Client: A helical tyrosine sits amid the site on my target, a bacterial DUF4160 domain-containing protein.

The target is: MPTICMFRGIKVYINYRDHLPPHFHAEYGEYSCCITIDDIELLNGCMPNKQLKMLYGWAALHQEELKEDWYLAKLQKELFSIEPLK

My starting nanobody is: EVQLVESGGGLVKPGGSLRLSCAASGFTMSSYDMAWFRQAPGKEREFVSAIDTGGTTYYARSVKGRFTISRDNAKNSLYLQMNSLRAEDTAVYYCAAILFTDDGDGWRLISYWGQGTLVTVSS

Here is the predicted structure of the unmutated complex.
Amino acid sequence: MPTICMFRGIKVYINYRDHLPPHFHAEYGEYSCCITIDDIELLNGCMPNKQLKMLYGWAALHQEELKEDWYLAKLQKELFSIEPLK
Amino acid sequence: EVQLVESGGGLVKPGGSLRLSCAASGFTMSSYDMAWFRQAPGKEREFVSAIDTGGTTYYARSVKGRFTISRDNAKNSLYLQMNSLRAEDTAVYYCAAILFTDDGDGWRLISYWGQGTLVTVSS
Repeated sequence: MPTICMFRGIKVYINYRDHLPPHFHAEYGEYSCCITIDDIELLNGCMPNKQLKMLYGWAALHQEELKEDWYLAKLQKELFSIEPLK
Repeated sequence: EVQLVESGGGLVKPGGSLRLSCAASGFTMSSYDMAWFRQAPGKEREFVSAIDTGGTTYYARSVKGRFTISRDNAKNSLYLQMNSLRAEDTAVYYCAAILFTDDGDGWRLISYWGQGTLVTVSS
């Protein structure tokens, strides 16, 4: 499960064999969620509101990089790290 | 017989444009992810762009904003519009048809490849 970004105590990763729709995973303490890449919406799981808003903003800024990493994961190739939210 | 035939490669100056085409036969293109890869001399083949069965497009960071992938399922053809070409885009470009499947023994990838078309970007 390759980690593609970490910021503000949030860990973001994309799984190699994950199901559609394209999504990424985020972990923060005991919380975890999945957010879609195309629409940037909570797919499932739970995340505190502040962290969720940060994830939405970060994902909007890096949407094309997330799409590339998703497709690289689909091809089972090495993923690249995405710039953290500052 | 599955065939993928690329065309449209050639010599172009930096900043120029080329449009690559890939004609597919022997299969229904809409049932596959369609992709472009490239291989420069002495380097590994690298992902350039893809369009999945649902029509979502994907681009390598190195080509994003400059290249556009498209597919015409009625003509069974795949395209790559390459703008703002740079010397580092020089490579043999390959069309690929990719099927992701789980056959009970695990997840696997089935791919078909064209012979490639050479793109040279040189002043």

What surrounds that tyrosine?

Consultant: Numbering each chain sequentially, it is target Y71, met by binder D33, F47, A50 and Y58. All structures and outcomes here are computed rather than measured, and real binding may differ.

Client: Binder Y58 rests against target K67 and Y71, while Y59 grazes E68. Does Y58L/Y59F bind more tightly?

Consultant: No, less tightly in the prediction, so the start remains our reference, the best design so far. No reliable pose emerges, and neither substitution can be blamed alone.

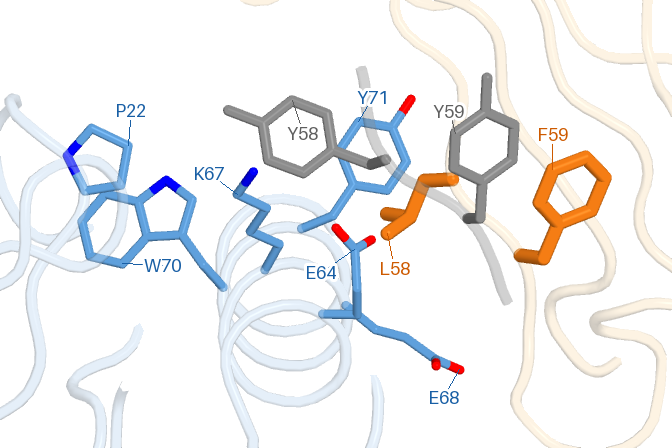
Y58L/Y59F near target K67, E68 and Y71, with old side chains gray, new ones orange and target residues blue. Throughout, dashed lines are the polar contacts of just the one model drawn; only those that persist from model to model count as bonds in the text.

Client: Binder R108, in CDR3, has no stable contact. Would R108T hold more firmly?

Consultant: Yes, more firmly as modelled, and it becomes the reference. T108 also lacks stable contacts, but binder R61 gains a salt bridge to target E65 and W107 meets target L20, suggesting an indirect effect.

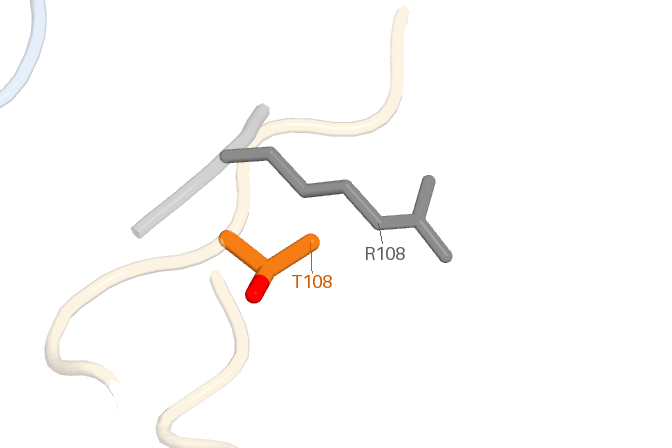
R108T, with no target residue close enough to draw.

Client: Binder Y59 skims target E68, and D105 has no steady partner. Does Y59N/D105G favor complex formation?

Consultant: It is predicted to, and both substitutions carry forward. N59 makes a backbone hydrogen bond with target E68, and G105 brushes R17 and H19. Either could be responsible.

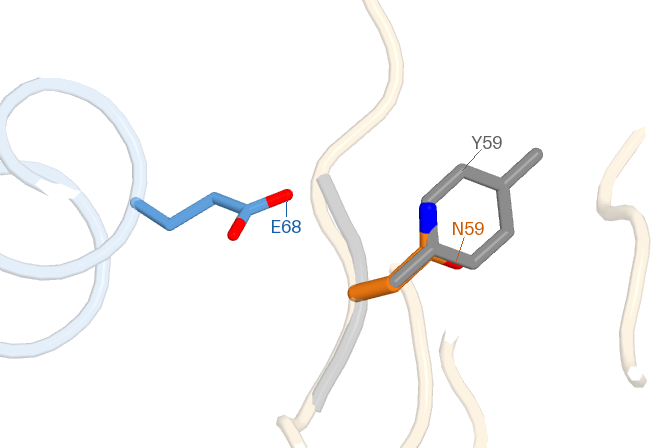
Y59N beside target E68.

Client: Binder Y58, in CDR2, now lies against target K67, E68 and Y71. Does Y58K tighten binding?

Consultant: No, predicted binding is far weaker, with no dependable pose. Lysine probably cannot replace the ring's broad packing surface.

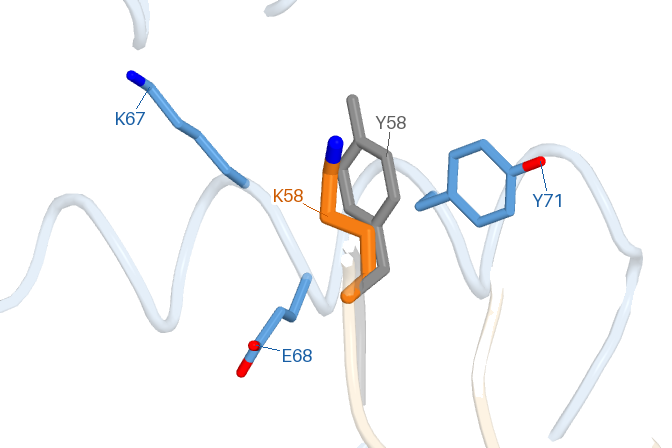
Y58K laid onto the earlier pose, near target K67, E68 and Y71.

Client: Binder D33, in CDR1, touches and hydrogen-bonds to target Y71. Would D33L give a firmer hold?

Consultant: No, a much looser one is expected. The candidate has no convincing placement, perhaps because leucine's side chain cannot hydrogen-bond.

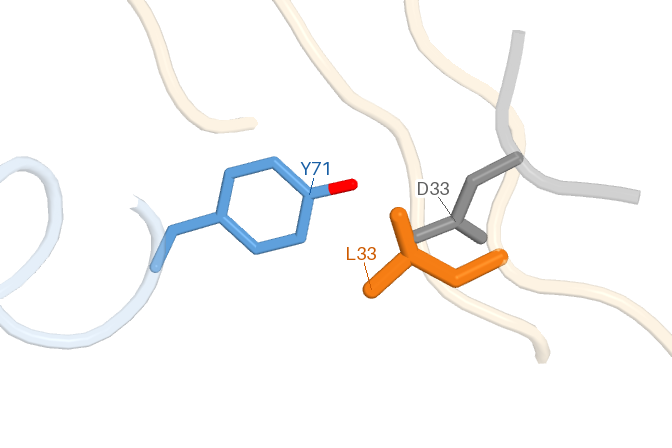
D33L beside target Y71.

Client: Is the complex favored if D33F replaces that hydrogen-bonding aspartate with a ring?

Consultant: It is strongly disfavored in the prediction, again without a trustworthy pose. Phenylalanine also lacks an acceptor, so extra nonpolar surface seems a poor exchange.

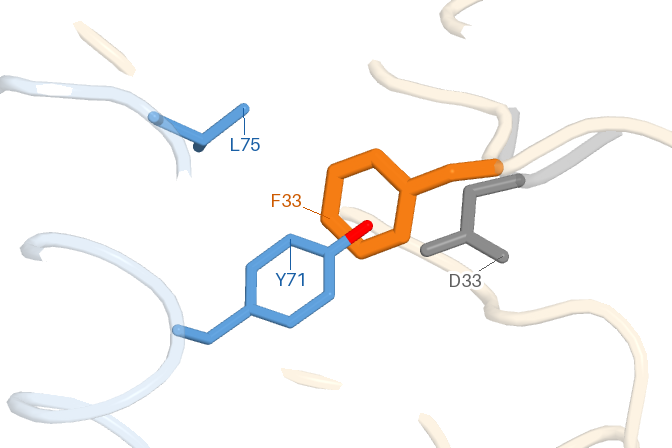
D33F laid onto the earlier pose, near target Y71 and L75.

Client: Binder G105 lightly touches target R17 and H19. Does G105V bind more tightly?

Consultant: No, less tightly as computed. V105 has no steady contact, and the losses include binder D103's salt bridge to target R17. Glycine may permit a loop shape that branched valine resists.

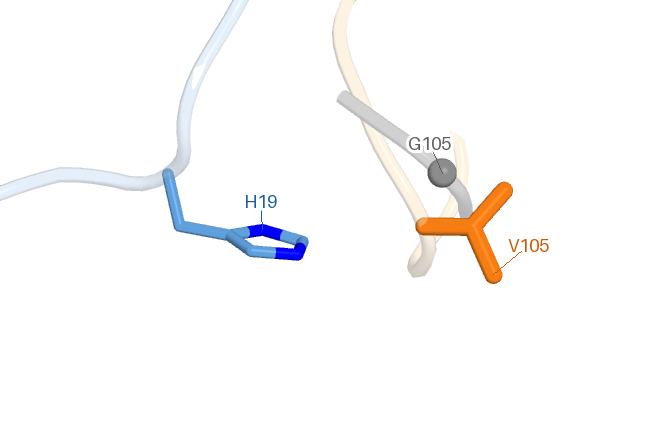
G105V near target H19.

Client: Binder N59 has that backbone hydrogen bond with target E68. Would N59G hold more firmly?

Consultant: No, far less firmly as modelled. The bond disappears, along with binder Y58's packing on E68 and F100's on Y71. Glycine's flexibility may unsettle this segment.

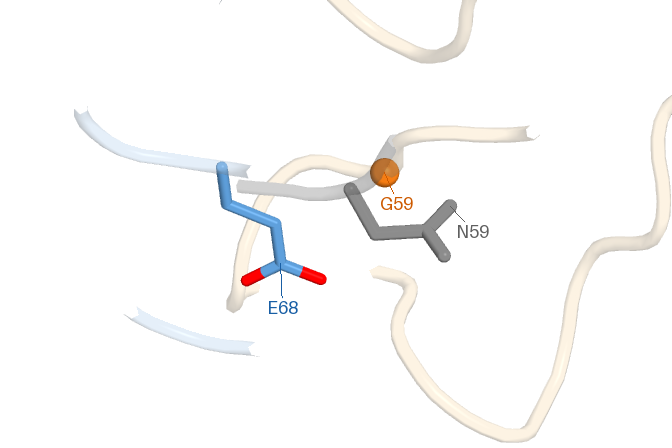
N59G beside target E68.

Client: Binder W107, in CDR3, leans on target L20 and K74. Does W107I favor the complex?

Consultant: Yes, by prediction, making it the reference. I107 keeps both contacts and adds packing and a backbone-to-backbone hydrogen bond with target R17. Binder F37, R45 and D102 gain interactions with target L75, K77 and L20 respectively, though D103's salt bridge goes. The smaller side chain may let the loop settle closer.

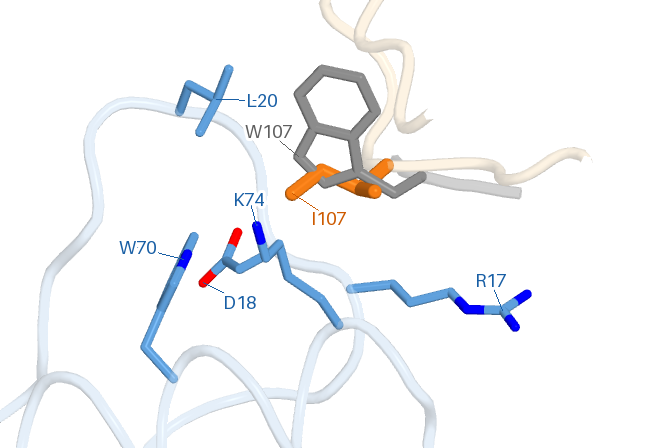
W107I among target R17, L20 and K74.

Client: Binder D33 bonds to target Y71, D102 touches H19 and bonds to L20's backbone, and G104 grazes H19. Is D33Y/D102V/G104L tighter?

Consultant: No, it is predicted to be far looser, with no reliable pose. Removing two hydrogen-bonding side chains is a plausible cause, but the effects cannot be separated.

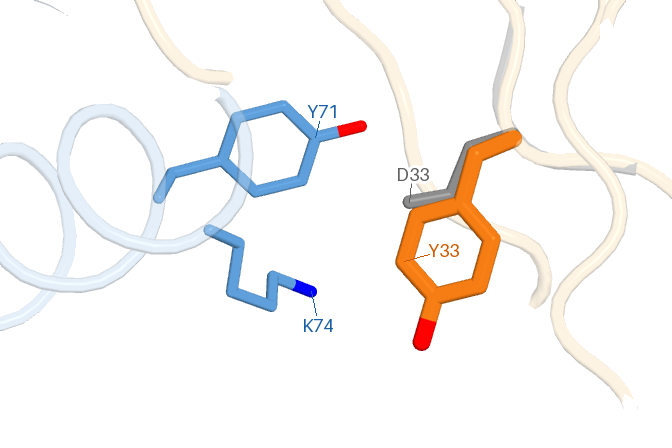
D33Y laid onto the earlier pose, near target Y71 and K74.

Client: D33N/D102L/I107T replaces those same aspartates and binder I107, which contacts target R17, L20 and K74. Would it hold more firmly?

Consultant: No, much less firmly in the model, and its placement is uncertain. With three substitutions together, this doesn't show whether asparagine alone could serve at 33.

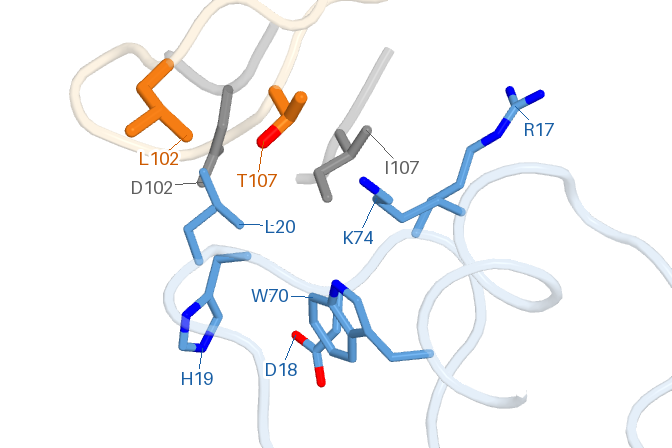
I107T/D102L laid onto the earlier pose, near target R17, H19, L20 and K74.

Client: Y58H puts a different ring where the binder's tyrosine meets target K67, E68 and Y71. Is association favored?

Consultant: It is heavily disfavored as computed, with no credible pose. Histidine may be too small or polar for this patch.

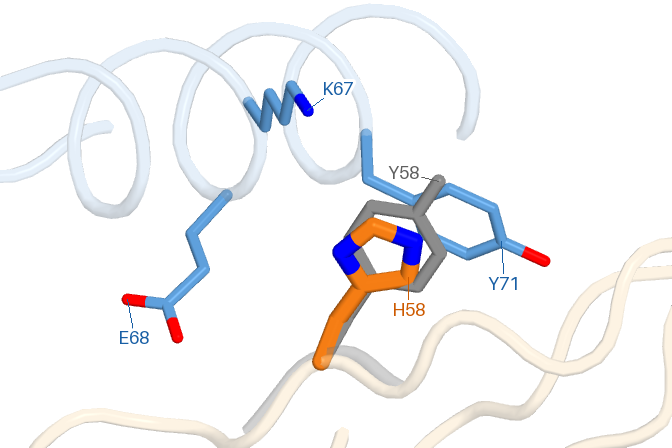
Y58H laid onto the earlier pose, near target K67, E68 and Y71.

Client: Binder A50, in CDR2, sits against target Y71. Does A50G bind more tightly?

Consultant: No, far less tightly by prediction. G50 makes no lasting contact, suggesting that alanine's methyl group fills a useful space beside the ring.

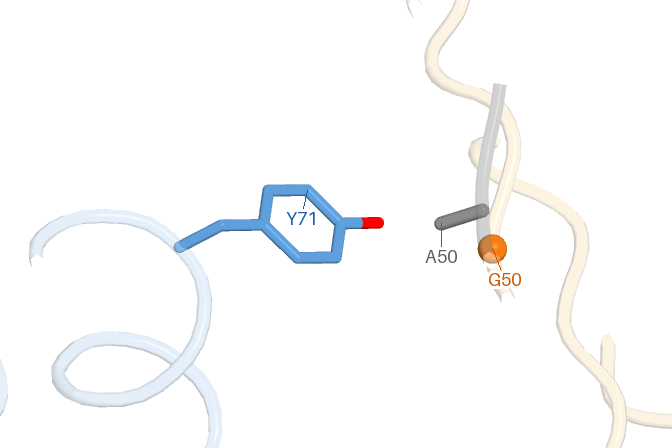
A50G beside target Y71.

Client: Binder N59 now only grazes target E68, while I107 engages R17, L20 and K74. Would N59S/I107V grip more firmly?

Consultant: No, the expected grip is much weaker. S59 still grazes E68, but V107 keeps only K74. Valine's shorter reach may matter, though serine could contribute.

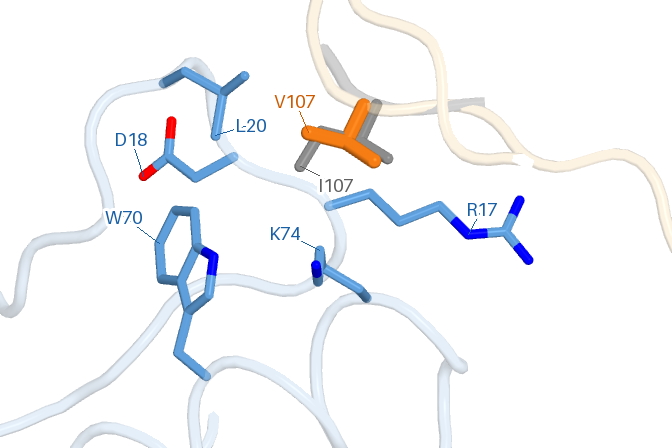
I107V near target R17, L20 and K74.

Client: Does Y58M favor the complex, with methionine replacing the binder ring against target K67, E68 and Y71?

Consultant: No, the prediction strongly disfavors it and gives no dependable pose. Alongside lysine and histidine, this suggests a need for tyrosine's large, flat shape.

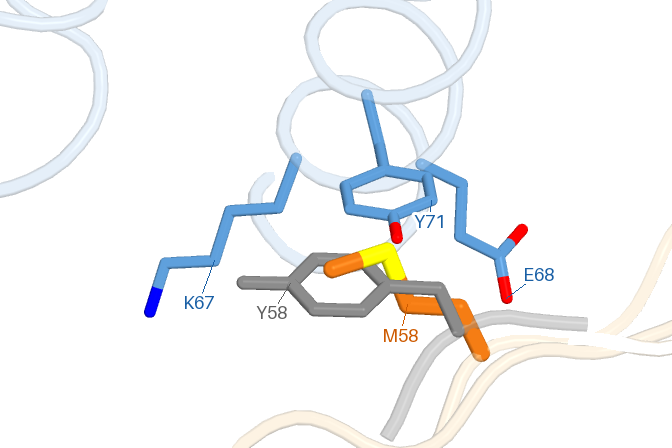
Y58M near target K67, E68 and Y71.

Client: Binder Y58 covers that patch, F100 contacts target Y71, K74 and L75, and D102 meets H19 and L20. Is Y58K/F100R/D102Q tighter?

Consultant: No, far looser as modelled, without a settled placement. Y58K is damaging alone and may suffice to explain it.

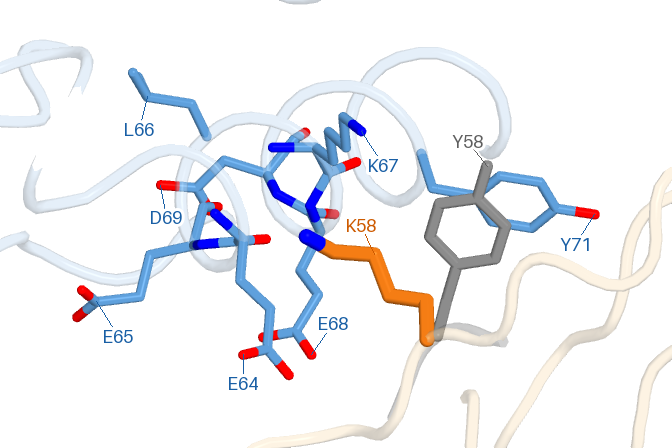
Y58K laid onto the earlier pose, near target E64, K67, E68 and Y71.

Client: Binder N59 skims target E68, L109 touches R17 and L75, and S111 has no steady partner. Would N59Y/L109P/S111I hold more firmly?

Consultant: Yes, more firmly by prediction, and it becomes the reference. Y59 still skims E68, P109 keeps L75, and I111 brushes it. Binder I98 regains target L75, and I107's backbone bond shifts from target R17 to D18, while D102 loses L20. Proline may reshape CDR3, but no substitution earns sole credit.

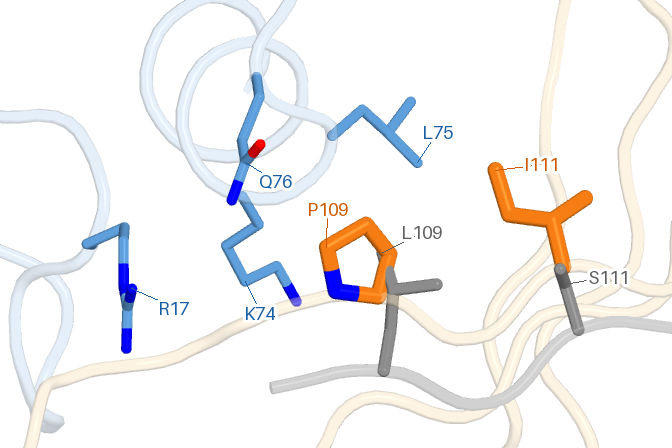
L109P/S111I near target R17, K74, L75 and Q76.

Client: Binder F100 lies against target Y71, K74 and L75, and T108 against R17. Is complex formation favored by F100E/T108Q?

Consultant: It is predicted to be strongly disfavored. Q108 hydrogen-bonds to target Q76, but E100 has no stable contact, and the bonds to target D18 and K77 vanish. A carboxylate probably suits this nonpolar patch poorly, though the substitutions come together.

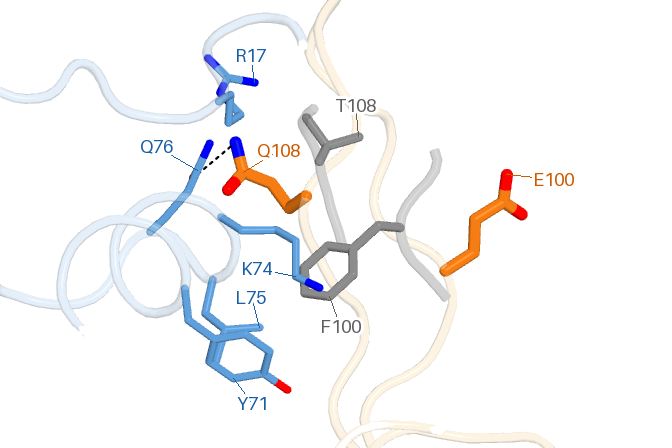
F100E/T108Q near target R17, Y71, K74, L75 and Q76.

Client: Which candidate is best overall?

Consultant: The one carrying D105G/W107I/R108T/L109P/S111I, with position 59 back to tyrosine. Its predicted binding is far better than the start's, and its interface is confidently modelled.

Its sequence is: EVQLVESGGGLVKPGGSLRLSCAASGFTMSSYDMAWFRQAPGKEREFVSAIDTGGTTYYARSVKGRFTISRDNAKNSLYLQMNSLRAEDTAVYYCAAILFTDDGGGITPIIYWGQGTLVTVSS

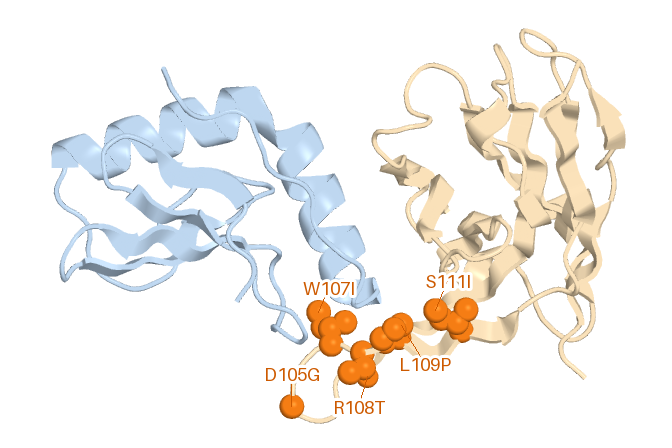
The final complex, target pale blue and binder pale orange, with side chains that differ from the start as orange spheres.

Client: What does this target want from a binder?

Consultant: The predictions favor enclosing target Y71 with a hydrogen-bonding aspartate at binder 33, alanine at 50, tyrosine at 58, and phenylalanines at 47 and 100. Those phenylalanines also cover target L75, alongside nonpolar F37, I98 and P109.

Against the target loop from R17 to L20, they favor isoleucine at binder 107 and glycine at 105, with threonine preferred to arginine at 108. Salt bridges complete the modelled interface, although no substitution tests them directly: binder R61 with target E65, K64 with E64 and E68, and D103 with R17.

They argue against nonpolar replacements for binder D33, exchanging Y58, glycine at 50 or 59, and valine at 105. Less certainly, since those substitutions come in combinations, they also discourage charge at 100 and a side chain smaller than isoleucine at 107.